Fitting a minibinder to a TetR/AcrR family regulator

How can a small protein hold on to a surface where oily and charged side chains lie side by side? Covering the oily ones is favorable, but covering a charge is costly unless something replaces the water around it. That is the problem posed by this largely helical site on a TetR/AcrR family transcriptional regulator from Bacillaceae. All structures and binding outcomes here are computed, not measured.

Target sequence: MVKNKRNQILEAASRSFSLFGYKGTTIDQVAKMADVGKGTVYTAFENKEDLFHAVLQRVIDELKAVFAEAIKEDQDGFENITSALDELHTFKEKHQLVAKLADEVRVLGSESANKALQQVEYAMIDLVKQLLIKAERNGKIHCPNPQATAFLLYKSYLSLVTEFEENYAPLEKEELIDIFKLHFMHGIAKDEA

Starting binder, 63 residues: GPTIKEVVFREIPKGDMTPFQIALKYLKENGNEEPTEEEVEEALDAIYEVIEENFDELLELVQ

In the starting model, the binder's I12, P19, I51 and F55 gather around target F20. The binder has its own F20, which lies against target D103, E104 and V107. Its third helix supplies Y48, which hydrogen bonds to target E104, and D45 and D56, which form salt bridges with target K23 and K32. Each trial makes substitutions in the running best, initially this design, and is compared with it.

Problem 1. By your best estimate, do I12R and L58T together strengthen, weaken or preserve binding?

Solution. They weaken it, by this estimate. In the first helix, I12 rests against target F20, whereas arginine contacts target L19 and hydrogen bonds to its backbone. L58 only grazes target F20, and threonine makes no lasting contact. The binder shifts, gaining an E41 salt bridge to target K23 but losing the bond from Y48 to target E104 and the contact of I51 with target F20. The new polar links apparently do not repay the losses, though neither substitution can be blamed alone.

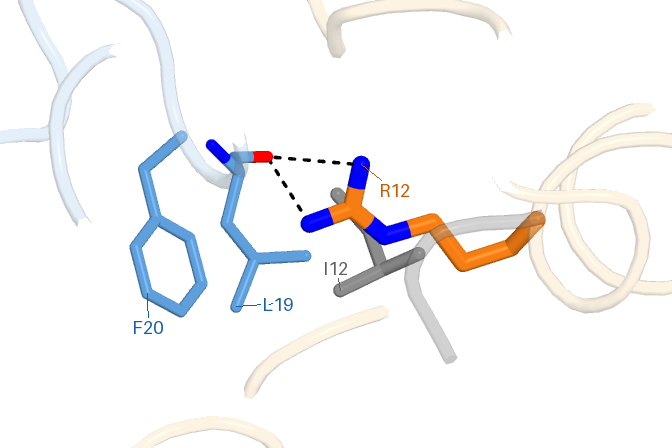
I12R near target L19 and F20, with the old side chain in gray, the new one in orange and target residues in blue. Only one of the repeated predictions is pictured each time, with dashes for its possible hydrogen bonds; the text follows the consensus of the predictions, so the two can differ.

Problem 2. Do M17R and D56T reduce the binder's affinity for the target?

Solution. Yes, predicted affinity decreases. M17, in a loop, brushes target S18 and L19, while arginine finds no stable partner. Threonine at 56 cannot keep the salt bridge to target K32 and scarcely reaches it. Losing that charge pair is a plausible cause, but this trial does not separate the substitutions.

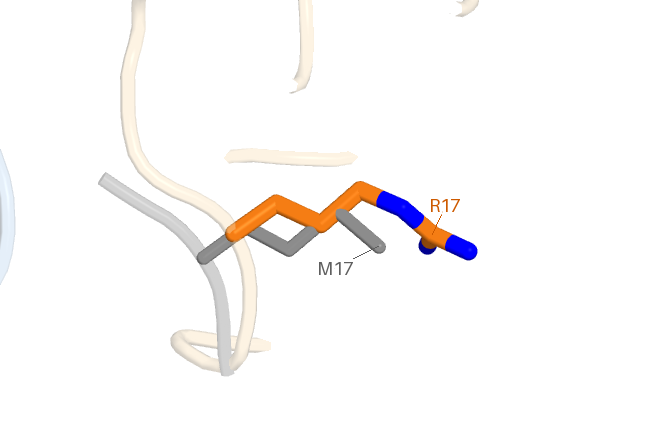
M17R, with no target residue close enough to be drawn.

Problem 3. Would P19V and I51A tighten or loosen the grip on the target?

Solution. Tighten it, according to the prediction. In the second helix, valine keeps the proline's contact with target F20 but not with G21. In the third, alanine still touches target F20, while binder V62 loses a backbone hydrogen bond to target R15. These contacts do not explain the gain, and neither substitution can claim it alone. Both enter the running best.

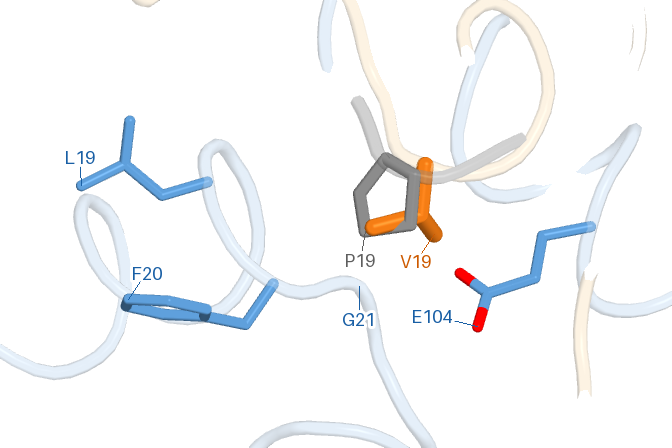
P19V beside target L19, F20, G21 and E104.

Problem 4. If the running best acquires Y48F, which direction would binding move?

Solution. Sharply downward, the prediction says. Y48 lies against target K23, G24, E104 and L108 and hydrogen bonds to E104. Phenylalanine lacks only the hydroxyl, yet the binder can no longer be placed with confidence. This suggests that the hydroxyl matters, perhaps because it gives the glutamate a partner as the ring covers it.

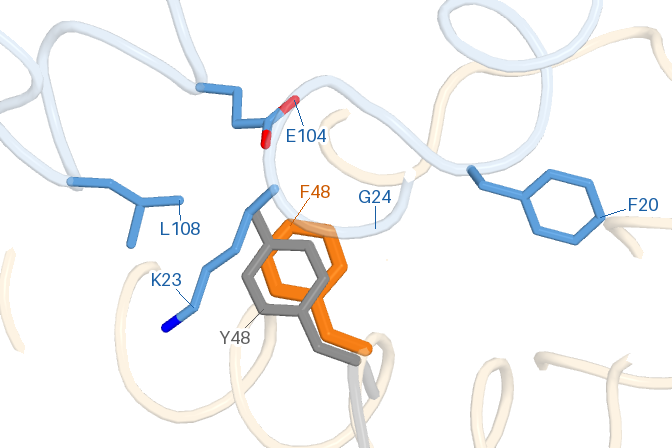
Y48F among target F20, K23, G24, E104 and L108.

Problem 5. Does F55Y weaken binding?

Solution. Yes, in the model it does. From the third helix, F55 touches target F20, Q29, K32 and M33. Tyrosine adds a hydrogen bond to the backbone of Q29 but loses M33. The nonpolar contact with methionine may be worth more than the new bond.

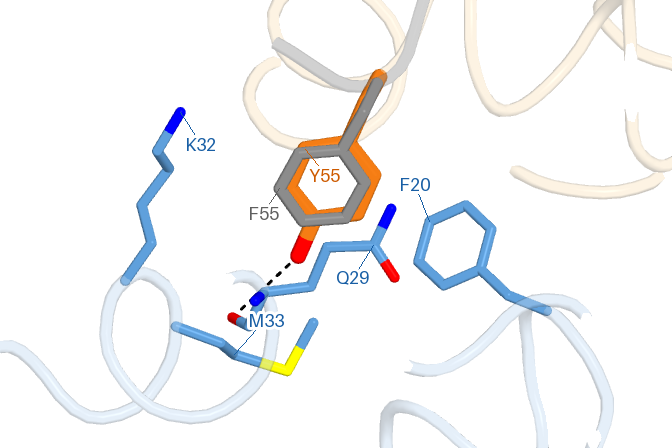
F55Y among target F20, Q29, K32 and M33.

Problem 6. What is your estimate for D45P: stronger, weaker or preserved binding?

Solution. Much weaker, by this estimate. D45 forms a salt bridge with target K23, while proline holds no contact with the target. Proline also lacks the backbone NH that a helix uses for hydrogen bonding, so the cost may combine a lost charge pair with a disturbed third helix.

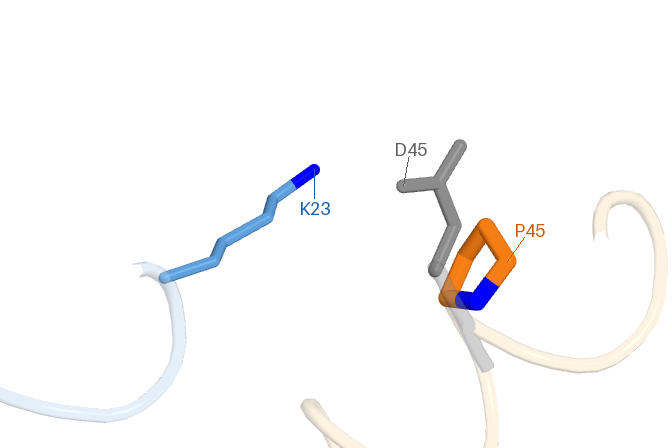
D45P beside target K23.

Problem 7. Does I12K lower the binder's affinity?

Solution. Yes, predicted affinity falls steeply. Isoleucine offers a nonpolar surface to target F20, and with lysine no reliable binding arrangement emerges. Taken with the trial containing I12R, this suggests that a long, positively charged side chain suits this spot poorly.

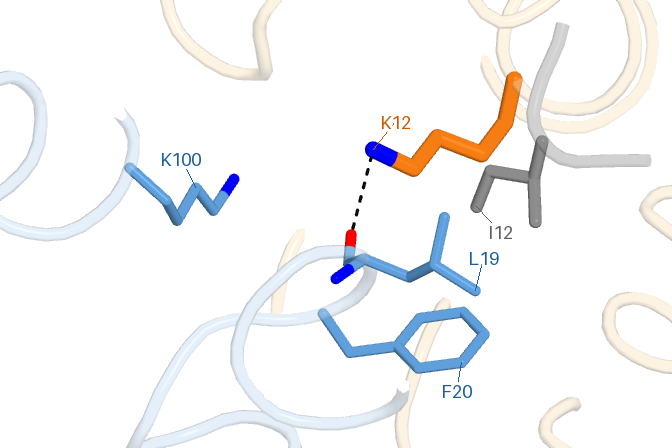
I12K near target L19, F20 and K100.

Problem 8. Would F20L in the binder make the grip tighter or looser?

Solution. Looser, as modelled. The binder's phenylalanine spans target D103, E104 and V107, but leucine reaches only D103. Being nonpolar seems insufficient here, and the breadth of the ring is probably what lets it cover the valine and its neighbors together.

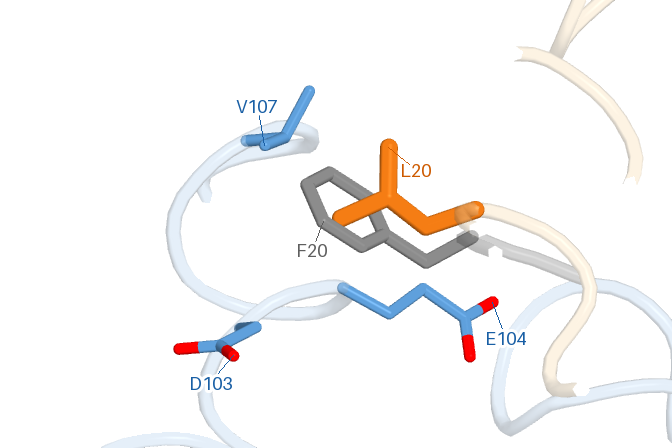
Binder F20L beside target D103, E104 and V107.

Problem 9. Suppose the running best acquires F55M. Which way would binding move?

Solution. Downward, in the prediction. Methionine keeps target F20 and Q29 but gives up K32 and M33. Binder L58 and L59 gain contact with target F20, apparently without making up the difference. As with tyrosine at this position, the decline accompanies the loss of target M33.

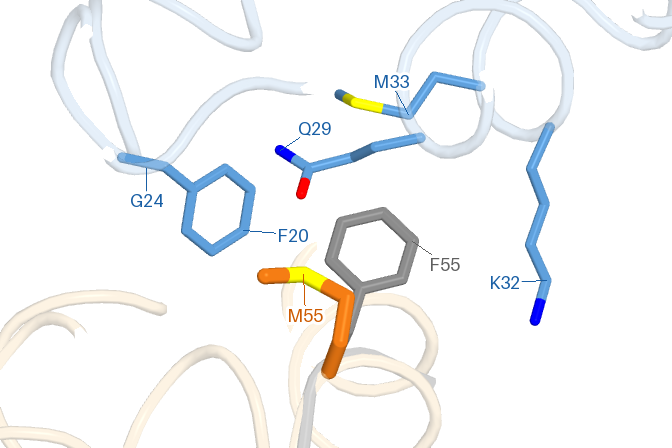
F55M among target F20, G24, Q29, K32 and M33.

Problem 10. Do V19T and E41W weaken binding?

Solution. Yes, predicted binding is far weaker. Binder V19 lies against target F20 and E41 against target V107, but after the substitutions the model cannot settle on a placement. Threonine might bring an unwelcome hydroxyl to a nonpolar contact, or tryptophan might be too bulky. This trial cannot distinguish the two.

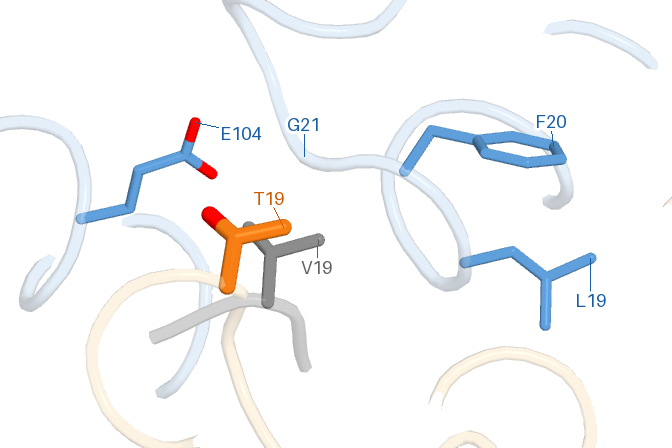
V19T beside target L19, F20, G21 and E104.

Problem 11. Would you estimate that T18S strengthens, weakens or preserves binding?

Solution. It strengthens it, by this estimate. Serine keeps the threonine's contact with target K100, and the neighboring binder V19 now reaches target E104. Removing a methyl group from this loop residue may let the start of the second helix settle closer. T18S joins P19V and I51A in the running best.

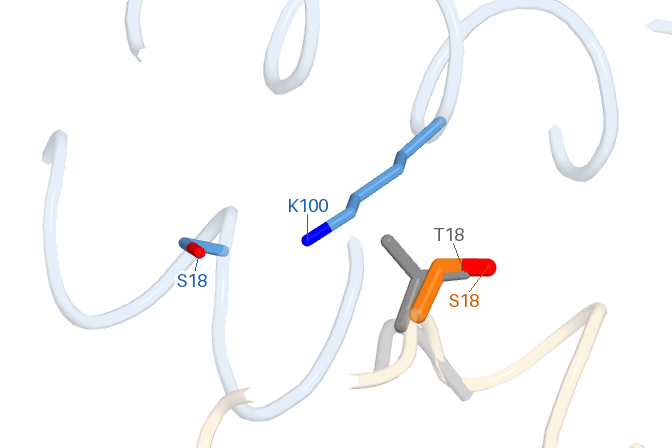
Binder T18S near target S18 and K100.

Problem 12. Do I12L and F55W reduce affinity for the target?

Solution. No, predicted affinity is about steady. Leucine keeps the contact with target F20 and adds L19. Tryptophan retains the phenylalanine's partners, target F20, Q29, K32 and M33. Both seem to preserve the nonpolar packing, although a gain from one could mask a loss from the other. Neither is carried forward.

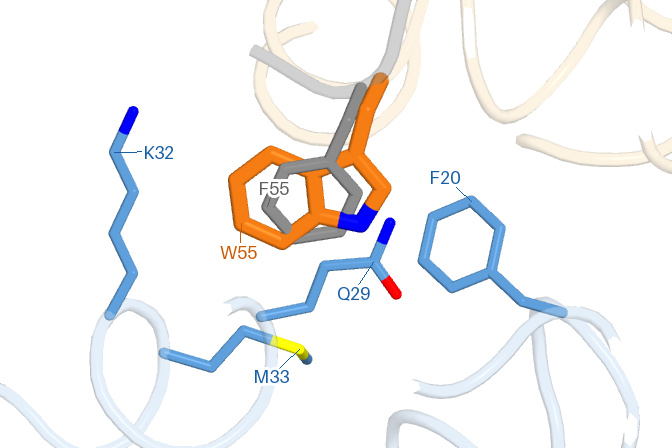
F55W among target F20, Q29, K32 and M33.

Problem 13. Would Y48I and L59I tighten or loosen the binder's hold?

Solution. Loosen it, the model suggests. Isoleucine at 48 keeps only target K23 and cannot hydrogen bond to E104. At 59, isoleucine leaves target K32 and M33 and just skims target F20. Binder L44 picks up target E104 and L108, while binder V40 loses target V107. Either substitution could contribute, and the new L44 contacts may soften the loss of the tyrosine.

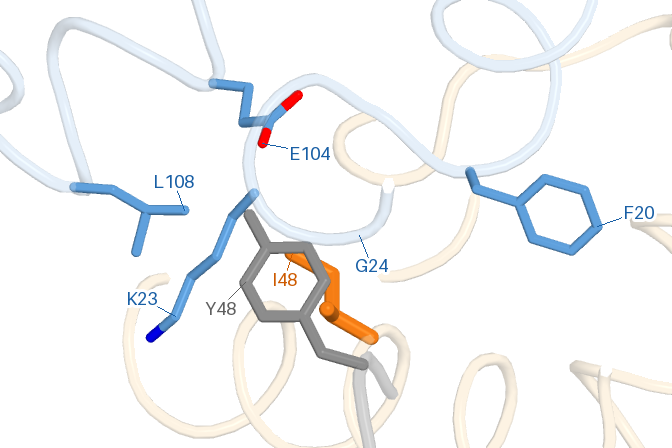
Y48I among target F20, K23, G24, E104 and L108.

Problem 14. With Y48N added to the running best, in which direction would binding go?

Solution. A long way down, as computed. Asparagine still touches target K23 and G24 but not E104 or L108, and the binder's F20 also loses E104. Asparagine can donate hydrogen bonds, but it is probably too short to deliver one where tyrosine does.

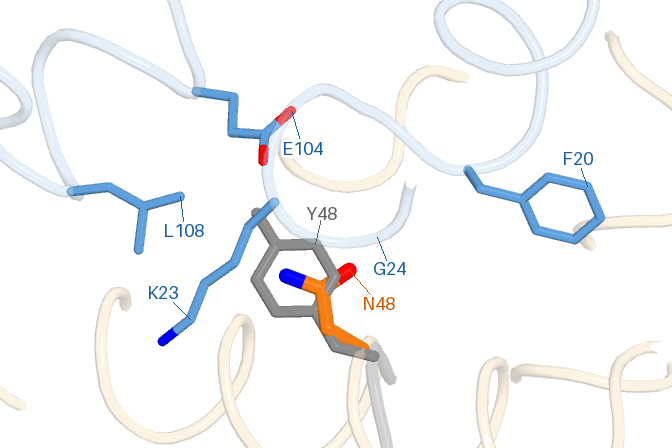
Y48N among target F20, K23, G24, E104 and L108.

Problem 15. Does A51D weaken binding?

Solution. No, predicted binding looks essentially unaffected. Aspartate touches target F20 just as alanine does. A charge beside an aromatic ring might seem costly, and the contacts do not show why it is tolerated, though the carboxylate may remain exposed to water. The running best keeps alanine.

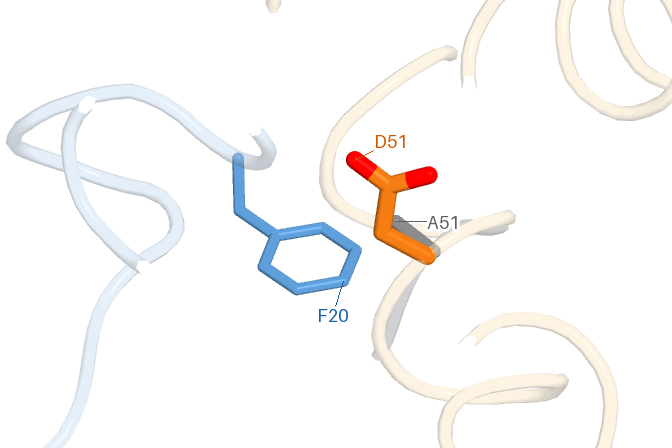
A51D beside target F20.

Problem 16. By your estimate, does Y48D strengthen, weaken or preserve binding?

Solution. It weakens it greatly, by this estimate. Aspartate touches target K23 and hydrogen bonds to the backbone of G24, but E104 and L108 are lost. A short, negative side chain is an unlikely partner for glutamate. Every replacement tried at 48 lacks the bond to target E104, and each of those designs fares worse.

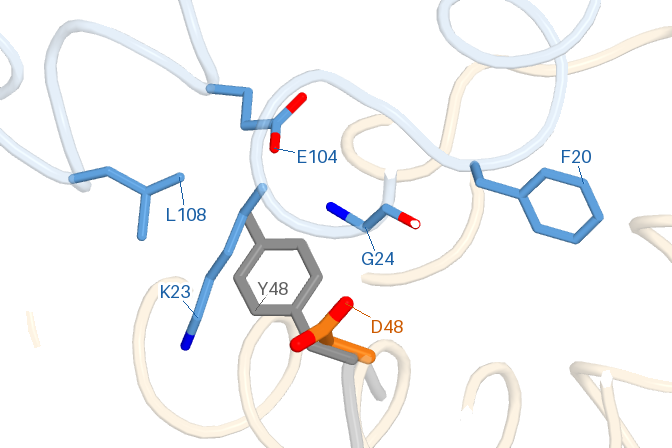
Y48D among target F20, K23, G24, E104 and L108.

Problem 17. Does F20E in the binder reduce its affinity?

Solution. Yes, predicted affinity drops sharply. The ring's packing against target D103, E104 and V107 gives way to a negative charge close to D103. Binder V62 regains its backbone bond to target R15, but V40 loses target V107 and A51 loses target F20. Repulsion on top of lost packing would explain why the penalty exceeds that of leucine.

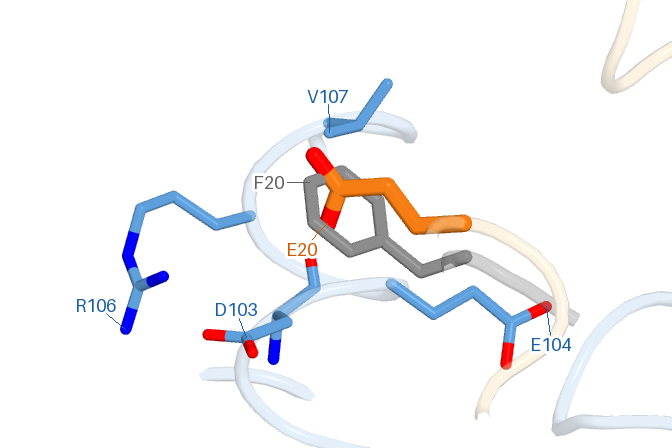
Binder F20E beside target D103, E104, R106 and V107.

The best design overall carries T18S, P19V and I51A, and its predicted binding is far better than that of the start, with a confidently modelled interface.

Final binder: GPTIKEVVFREIPKGDMSVFQIALKYLKENGNEEPTEEEVEEALDAIYEVAEENFDELLELVQ

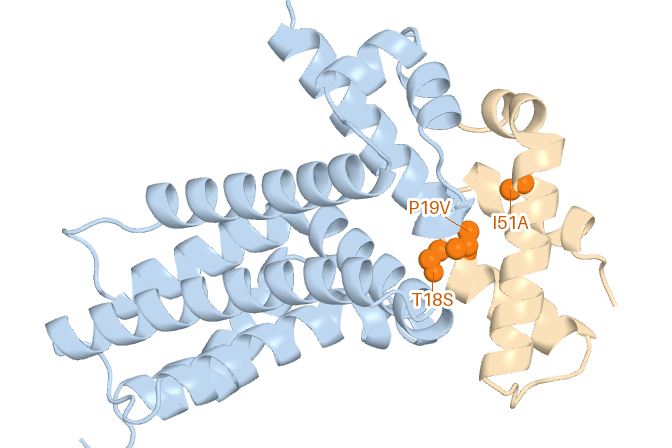
The whole final complex, with the target in pale blue, the binder in pale orange and side chains that differ from the start as orange spheres.

What does this target want from a binder? The predictions favor aromatic side chains at binder positions 20, 48 and 55. Tyrosine at 48 combines packing with a hydrogen bond to target E104. Phenylalanine at 20 covers target D103, E104 and V107. Position 55 does best with a ring that reaches both target F20 and M33, either phenylalanine or, on the evidence of a paired trial, tryptophan.

Around these, the predictions favor a branched nonpolar residue at binder position 12, serine at 18, and valine at 19 together with alanine at 51, where aspartate is also tolerated. They support keeping D45 and D56 opposite target K23 and K32, although neither salt bridge is tested cleanly. They argue against positive charge at 12, leucine or especially glutamate at 20, proline at 45, replacing the tyrosine at 48, and giving up nonpolar packing for a new hydrogen bond.